The starting design is a nanobody modelled against a TfoX N-terminal domain-containing protein from Alphaproteobacteria.

Target: MEADDLIDLFSPLGPVSVKRMFGGKGVWADGVMFALVAYGEVYLKTDAETQEMLADAEPFSFRRGEKVIATSYRRLPAECFDDPDELVRYAGAALEAARRGAAAKPPKTPKARGRRRAVS

Starting design: EVQLVESGGGLVQPGGSLRLSCAASDYTFSSLIMGWYRQAPGKGREFVAAIYPNGRTYYADSVKGRFTISRDNSKNTVYLQMNSLRAEDTAVYYCAALDLSDPAKTYWGQGTQVTVSS

Numbering runs sequentially along each chain, not by an antibody scheme. The binder surrounds target Phe22 with Ile33 of CDR1, framework Tyr37 and Phe47, Ala50 and Tyr52 of CDR2, and Ala96, Leu98 and Thr106 of CDR3. CDR2 also lies against target Tyr39, Phe60 and Phe62, while CDR3 reaches target Met21, Met33, Leu36 and Lys105.

All structures and binding outcomes here are predictions, with no measured affinities behind them. Every substitution is in the binder, and each variant is compared with its parent, the best design so far.

Problem. Is changing glycine 35 to serine, asparagine 54 to tyrosine and leucine 98 to arginine likely to strengthen binding?

Solution. No, it probably weakens it greatly, and no reliable pose emerges. In the parent, Gly35 grazes target Phe22, Asn54 rests on target Phe62, and Leu98 packs against target Met21 and Phe22. A charge in that last, greasy spot could be costly, but the substitutions cannot be judged separately.

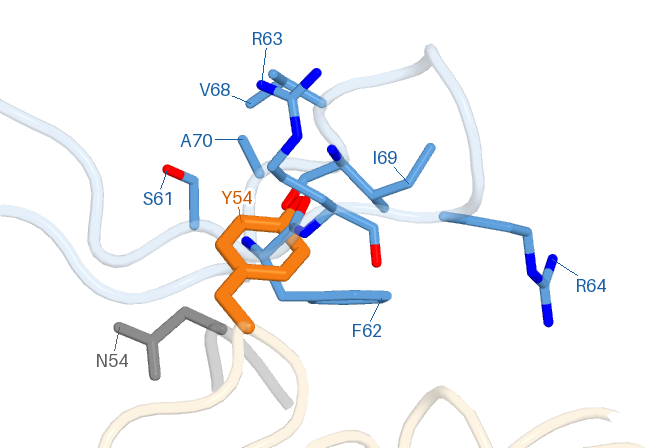
Asparagine 54 to tyrosine, overlaid on the parent's pose near target Phe62, Arg63 and Arg64, with the old side chain gray, the new one orange and target residues blue. In every panel, a dashed line is a polar contact in that particular model; the description keeps to bonds found in a majority of the models.

Problem. Is there any binding penalty from tyrosine 52 to phenylalanine, alanine 97 to isoleucine and proline 103 to valine?

Solution. Yes, a large predicted penalty, with the binder's placement left uncertain. The parent's Tyr52 hydrogen-bonds to the backbone of target Met21 and Phe22, Ala97 skims Phe22, and Pro103 lies on target Met33. Phenylalanine lacks tyrosine's hydroxyl, which may matter, though added bulk at 97 or a looser CDR3 could also contribute.

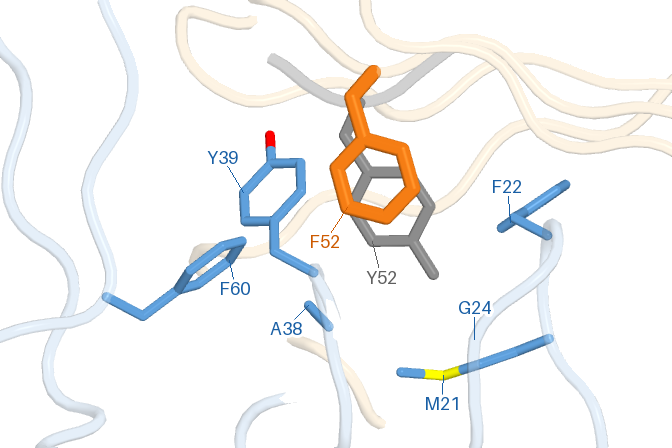
Tyrosine 52 to phenylalanine beside target Met21, Phe22 and Phe60.

Problem. Does the arginine 56 to phenylalanine variant bind the target more tightly than the parent does?

Solution. Yes, it is predicted to bind more tightly, and it becomes the parent. Arg56 packs on target Tyr39 and hydrogen-bonds to it through its own backbone. Phe56 keeps only the packing, so in this setting an aromatic ring against the tyrosine seems to outweigh the lost bond.

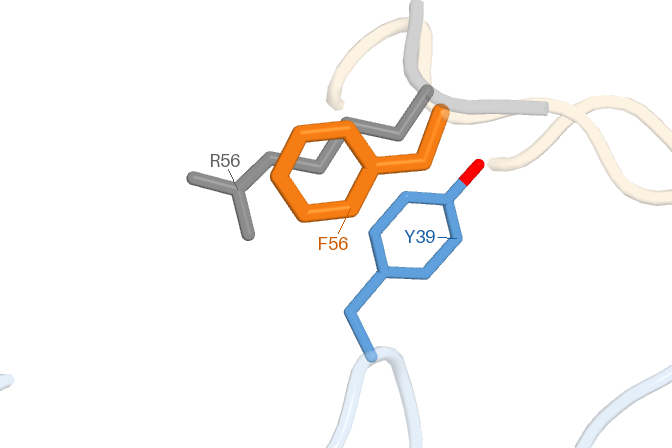
Arginine 56 to phenylalanine beside target Tyr39.

Problem. Are glycine 35 to leucine, leucine 98 to isoleucine and aspartate 102 to tyrosine likely to strengthen binding together?

Solution. No, they probably weaken it sharply, leaving no dependable pose. Gly35 and Leu98 both border target Phe22, so extra bulk or altered branching might crowd its ring. Tyrosine at 102 also removes a negative charge that lies against target Lys105 in the parent. The cause is not isolated.

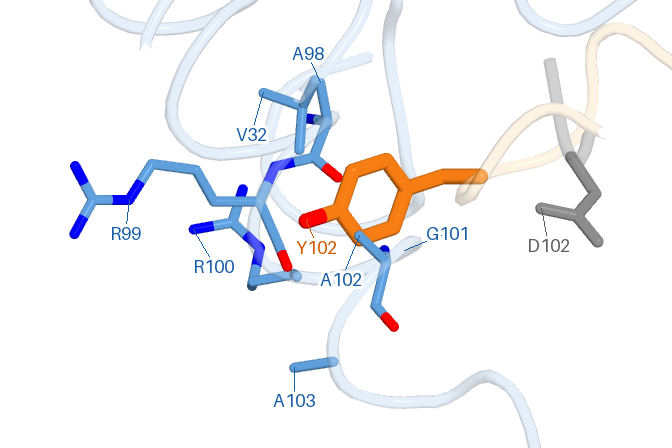
Aspartate 102 to tyrosine, overlaid on the parent's pose near target Arg99, Arg100 and Gly101.

Problem. Do serine 30 to alanine, proline 53 to glycine and tyrosine 58 to tryptophan carry a binding penalty?

Solution. Yes, a heavy one is predicted, and the complex cannot be modelled with confidence. In the parent, Ser30 hydrogen-bonds to target Arg64, Pro53 packs on target Phe62, and Tyr58 covers target Gly23 and Tyr39 while bonding to the latter's backbone. The variant removes hydroxyls and frees a rigid turn all at once, and any of these changes might hurt.

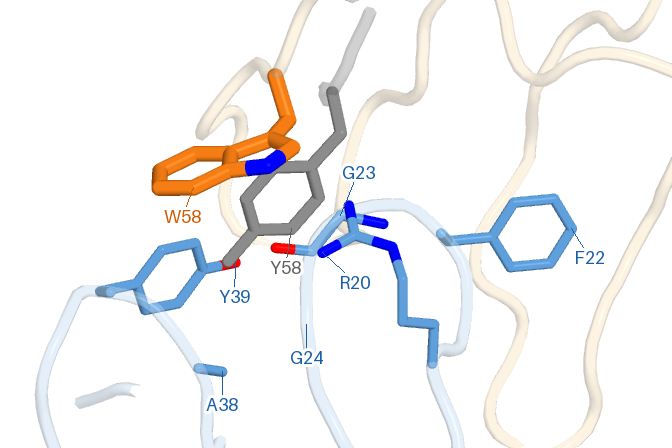
Tyrosine 58 to tryptophan beside target Gly23 and Tyr39.

Problem. With serine 30 to glycine, phenylalanine 56 to leucine and alanine 104 to leucine, does the variant bind more tightly than its parent?

Solution. No, far less tightly by prediction. Gly30 gives up the hydrogen bond to target Arg64 and only brushes target Phe62. Leu56 still packs on target Tyr39, though without a ring. Leu104 settles onto target Trp28, which alanine hardly reaches, and binder Asp102 gains a salt bridge with target Lys105. The gains apparently fail to cover the losses.

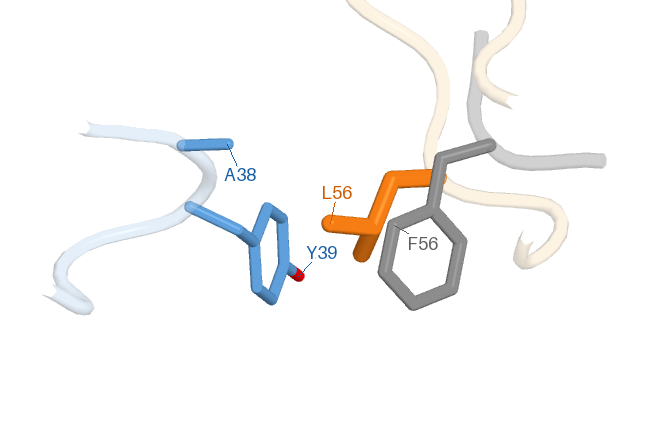
Phenylalanine 56 to leucine beside target Ala38 and Tyr39.

Problem. Is phenylalanine 56 to lysine likely to strengthen binding?

Solution. No, it probably weakens it. Lys56 still lies on target Tyr39, while binder Ser31 loses its contact with target Phe62. A thin, flexible chain plausibly makes a poorer partner for the tyrosine than a flat group does.

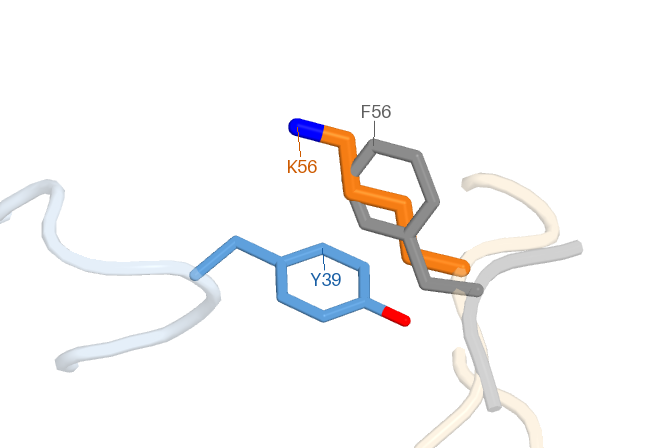
Phenylalanine 56 to lysine beside target Tyr39.

Problem. Is there a binding penalty from tyrosine 52 to glutamate, leucine 98 to valine and proline 103 to glycine?

Solution. Yes, the computed penalty is large, and no trustworthy pose remains. The parent's Tyr52 bonds to the backbone of target Met21, Phe22 and Gly24 and packs on Phe22, Ala38 and Phe60. Glutamate would put a charge among these nonpolar side chains. The smaller residues at 98 and 103 would also offer less to target Met21, Phe22 and Met33, so the loss may be shared.

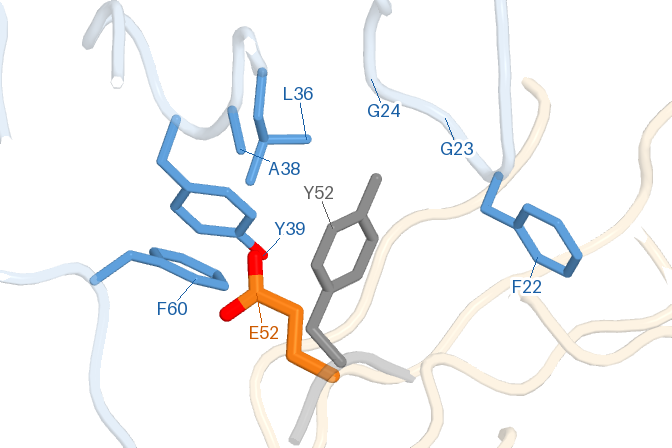
Tyrosine 52 to glutamate, overlaid on the parent's pose near target Phe22, Gly24 and Phe60.

Problem. Does the alanine 96 to isoleucine variant bind more tightly than the parent?

Solution. No, it is expected to bind much less tightly, and it finds no convincing pose. Ala96 packs directly on target Phe22, and this lone substitution suggests that the fit is already snug. A bulky, branched side chain probably takes space that the target's ring needs.

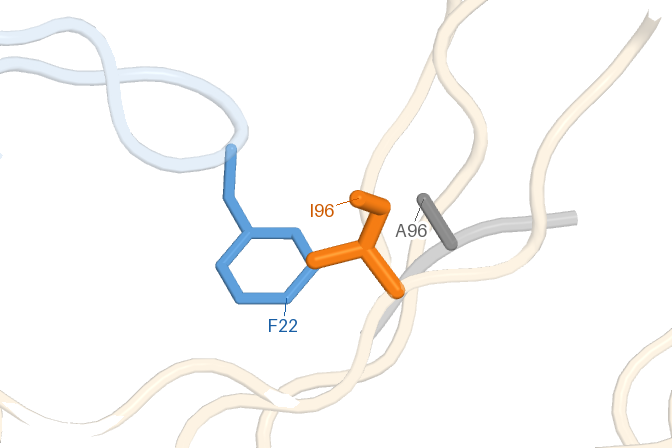
Alanine 96 to isoleucine beside target Phe22.

Problem. Is the combination of methionine 34 to lysine, tyrosine 58 to methionine and proline 103 to phenylalanine likely to strengthen binding?

Solution. No, it probably weakens it severely, with the pose unresolved. Met34 scarcely meets target Phe22 and normally points into a nanobody's core, where lysine could disturb the fold. The parent's contacts from Tyr58 to target Gly23 and Tyr39, and from Pro103 to target Met33, are also at stake, so no single cause can be named.

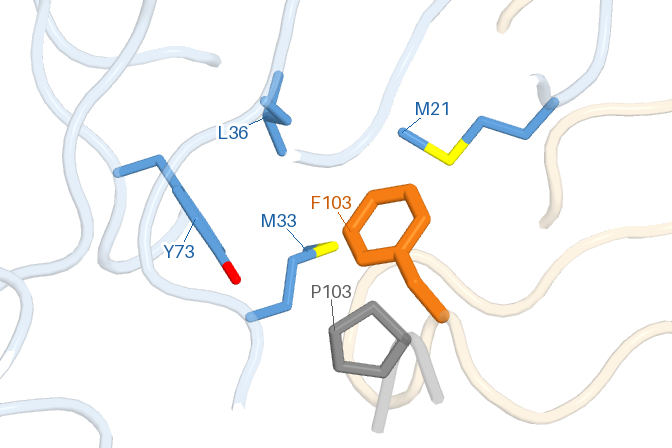
Proline 103 to phenylalanine near target Met21, Met33, Leu36 and Tyr73.

Problem. Is any binding penalty attached to phenylalanine 56 to lysine, leucine 98 to glycine and aspartate 102 to arginine?

Solution. Yes, a steep predicted one, and the binder has no reliable placement. Lysine at 56, facing target Tyr39, is already unfavorable alone, but less so than this. The rest may come from stripping Leu98's side chain away from target Met21 and Phe22, or from setting a positive charge beside target Lys105.

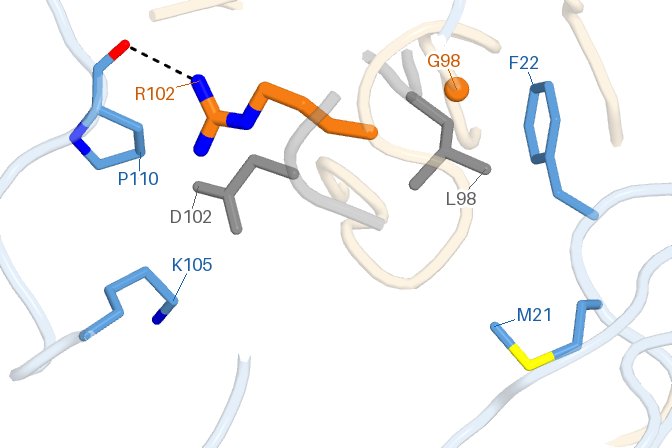
Leucine 98 to glycine and aspartate 102 to arginine near target Met21, Phe22 and Lys105.

Problem. Does the threonine 57 to serine variant hold the target more tightly than the parent does?

Solution. No, much less tightly in the model. Thr57 only just reaches target Tyr39, Ser57 makes no steady contact, and binder Asn54 comes off target Phe62. These small changes hardly explain so large a drop. Threonine's branching may help hold CDR2 in shape.

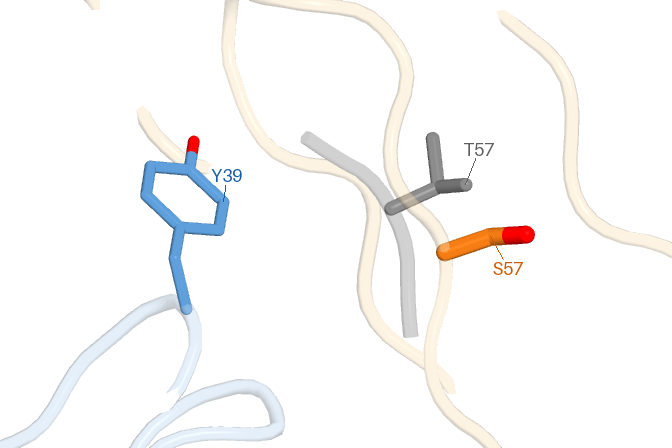
Threonine 57 to serine beside target Tyr39.

Problem. Are glycine 35 to serine, proline 53 to aspartate and serine 101 to alanine likely to strengthen binding?

Solution. No, they probably weaken it a great deal, and no firm pose is found. Serine adds bulk where Gly35 edges target Phe22, and aspartate replaces the nonpolar ring that Pro53 lays on target Phe62. Ser101 bonds to target Lys105 through its own backbone, which alanine retains, so the other substitutions are likelier, though unproven, causes.

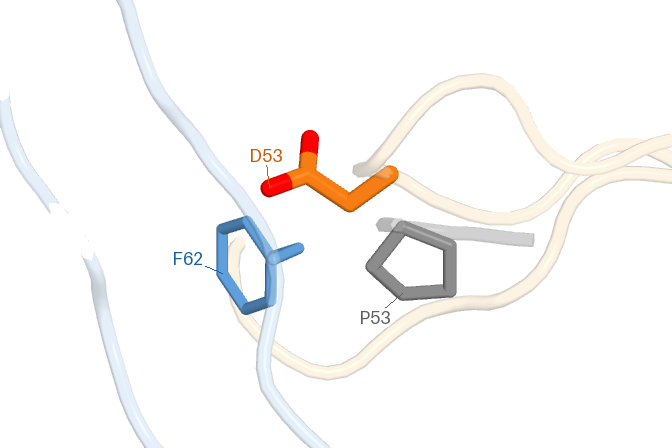
Proline 53 to aspartate, overlaid on the parent's pose beside target Phe62.

Problem. Is there any binding penalty from asparagine 54 to aspartate, phenylalanine 56 to arginine and tyrosine 58 to asparagine?

Solution. None is predicted; it is a bonus, and this variant becomes the parent. Asn54 packs on target Phe60 and Phe62, whereas Asp54 meets Phe62 and Arg63, whose positive charge may suit it. The restored Arg56 keeps the packing on target Tyr39 and adds a hydrogen bond to the backbone of target Ser61. Asn58 packs on target Gly23 and Tyr39 as Tyr58 does, but trades the bond to Tyr39's backbone for bonds to its side chain and to the backbone of target Phe22.

The pose shifts too. Binder Tyr52 gains packing on target Phe62 while losing its packing on Phe22 and its bond to Met21, and binder Ser31 leaves Phe62. The credit belongs to the set, and the best residue at 56 appears to depend on its neighbors.

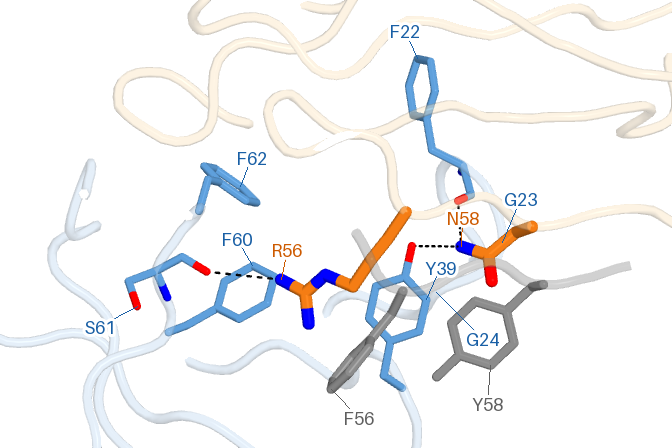
Tyrosine 58 to asparagine and phenylalanine 56 to arginine near target Phe22, Gly23, Tyr39 and Ser61.

Problem. Does the alanine 50 to valine variant bind more tightly than the parent?

Solution. No, it is predicted to bind far less tightly. Val50 packs on target Phe22 as alanine does, but the binder moves. Its Asn58 loses the bond to Phe22's backbone and the contact with target Gly23, and its Ser30 loses the bond to target Arg64, while its Arg56 gains one to target Tyr39. The extra methyl groups seem to push the partners out of register.

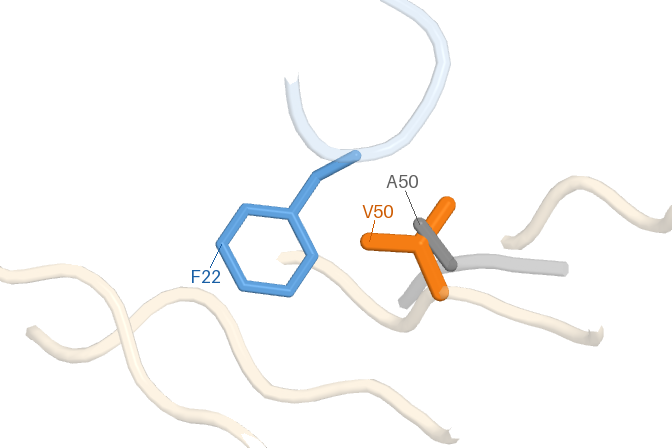
Alanine 50 to valine beside target Phe22.

Problem. Are tyrosine 52 to asparagine, lysine 105 to arginine and threonine 106 to isoleucine likely to strengthen binding?

Solution. No, they probably weaken it greatly, with no credible pose. The parent's Tyr52 bonds to the backbone of target Phe22 and packs on target Tyr39, Phe60 and Phe62, a span that asparagine is probably too short to cover. Binder Lys105 merely grazes target Lys108, but Thr106 packs on Phe22, where isoleucine could add crowding. Their separate effects are unknown.

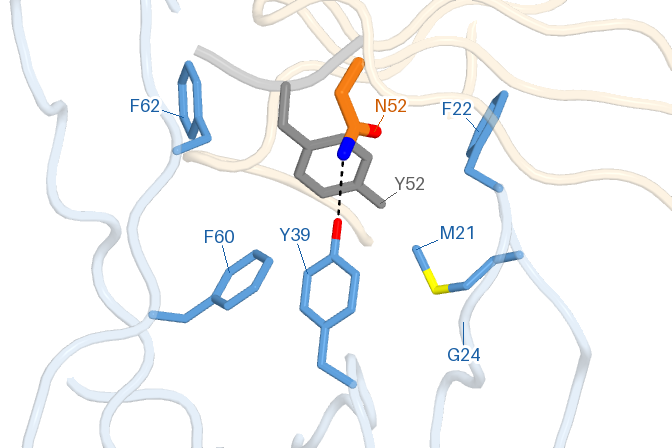
Tyrosine 52 to asparagine near target Phe22, Tyr39, Phe60 and Phe62.

The best design overall carries asparagine 54 to aspartate and tyrosine 58 to asparagine, with position 56 back at its original arginine. Its interface is modelled with confidence, and it is predicted to bind far better than the starting design.

Final design: EVQLVESGGGLVQPGGSLRLSCAASDYTFSSLIMGWYRQAPGKGREFVAAIYPDGRTNYADSVKGRFTISRDNSKNTVYLQMNSLRAEDTAVYYCAALDLSDPAKTYWGQGTQVTVSS

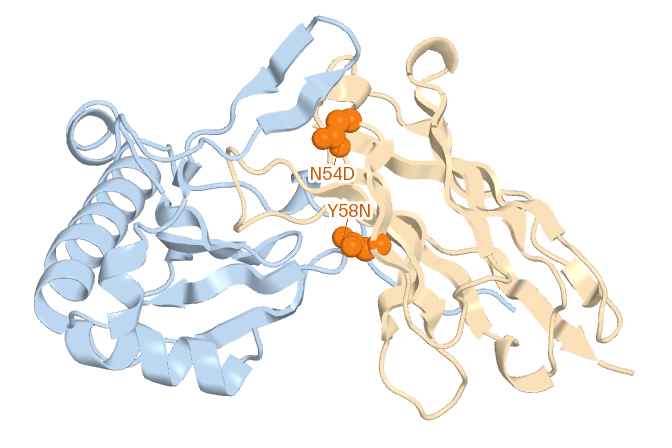
The whole final complex, with the target pale blue, the binder pale orange and the side chains that differ from the start as orange spheres.

The predictions favor a close-fitting, mostly nonpolar pocket for target Phe22. Binder Ile33, Tyr37, Phe47, Leu98 and Thr106 line it, and positions 50 and 96 do best as small alanines. Binder Tyr37, Tyr52 and Asn58 supply hydrogen bonds to Phe22's backbone.

Along target Tyr39 and the stretch from Phe60 to Arg64, the models favor tyrosine at binder position 52, proline at 53, threonine at 57 and a hydrogen-bonding serine at 30. Position 56 seems to want a flat group against Tyr39: phenylalanine with the original neighbors, or arginine with Asp54 and Asn58, the best combination seen. In CDR3, Leu100 and Pro103 cover target Leu36, Phe60 and Met33.

The clearest things to avoid, each predicted to weaken binding on its own, are larger branched residues at 50 or 96, serine at 57 and lysine in place of phenylalanine at 56. Replacing Ser30, Gly35, Tyr52, Pro53, Leu98, Asp102 or Pro103 also looks unfavorable, but those positions are changed only alongside others, so the case for keeping each is less certain.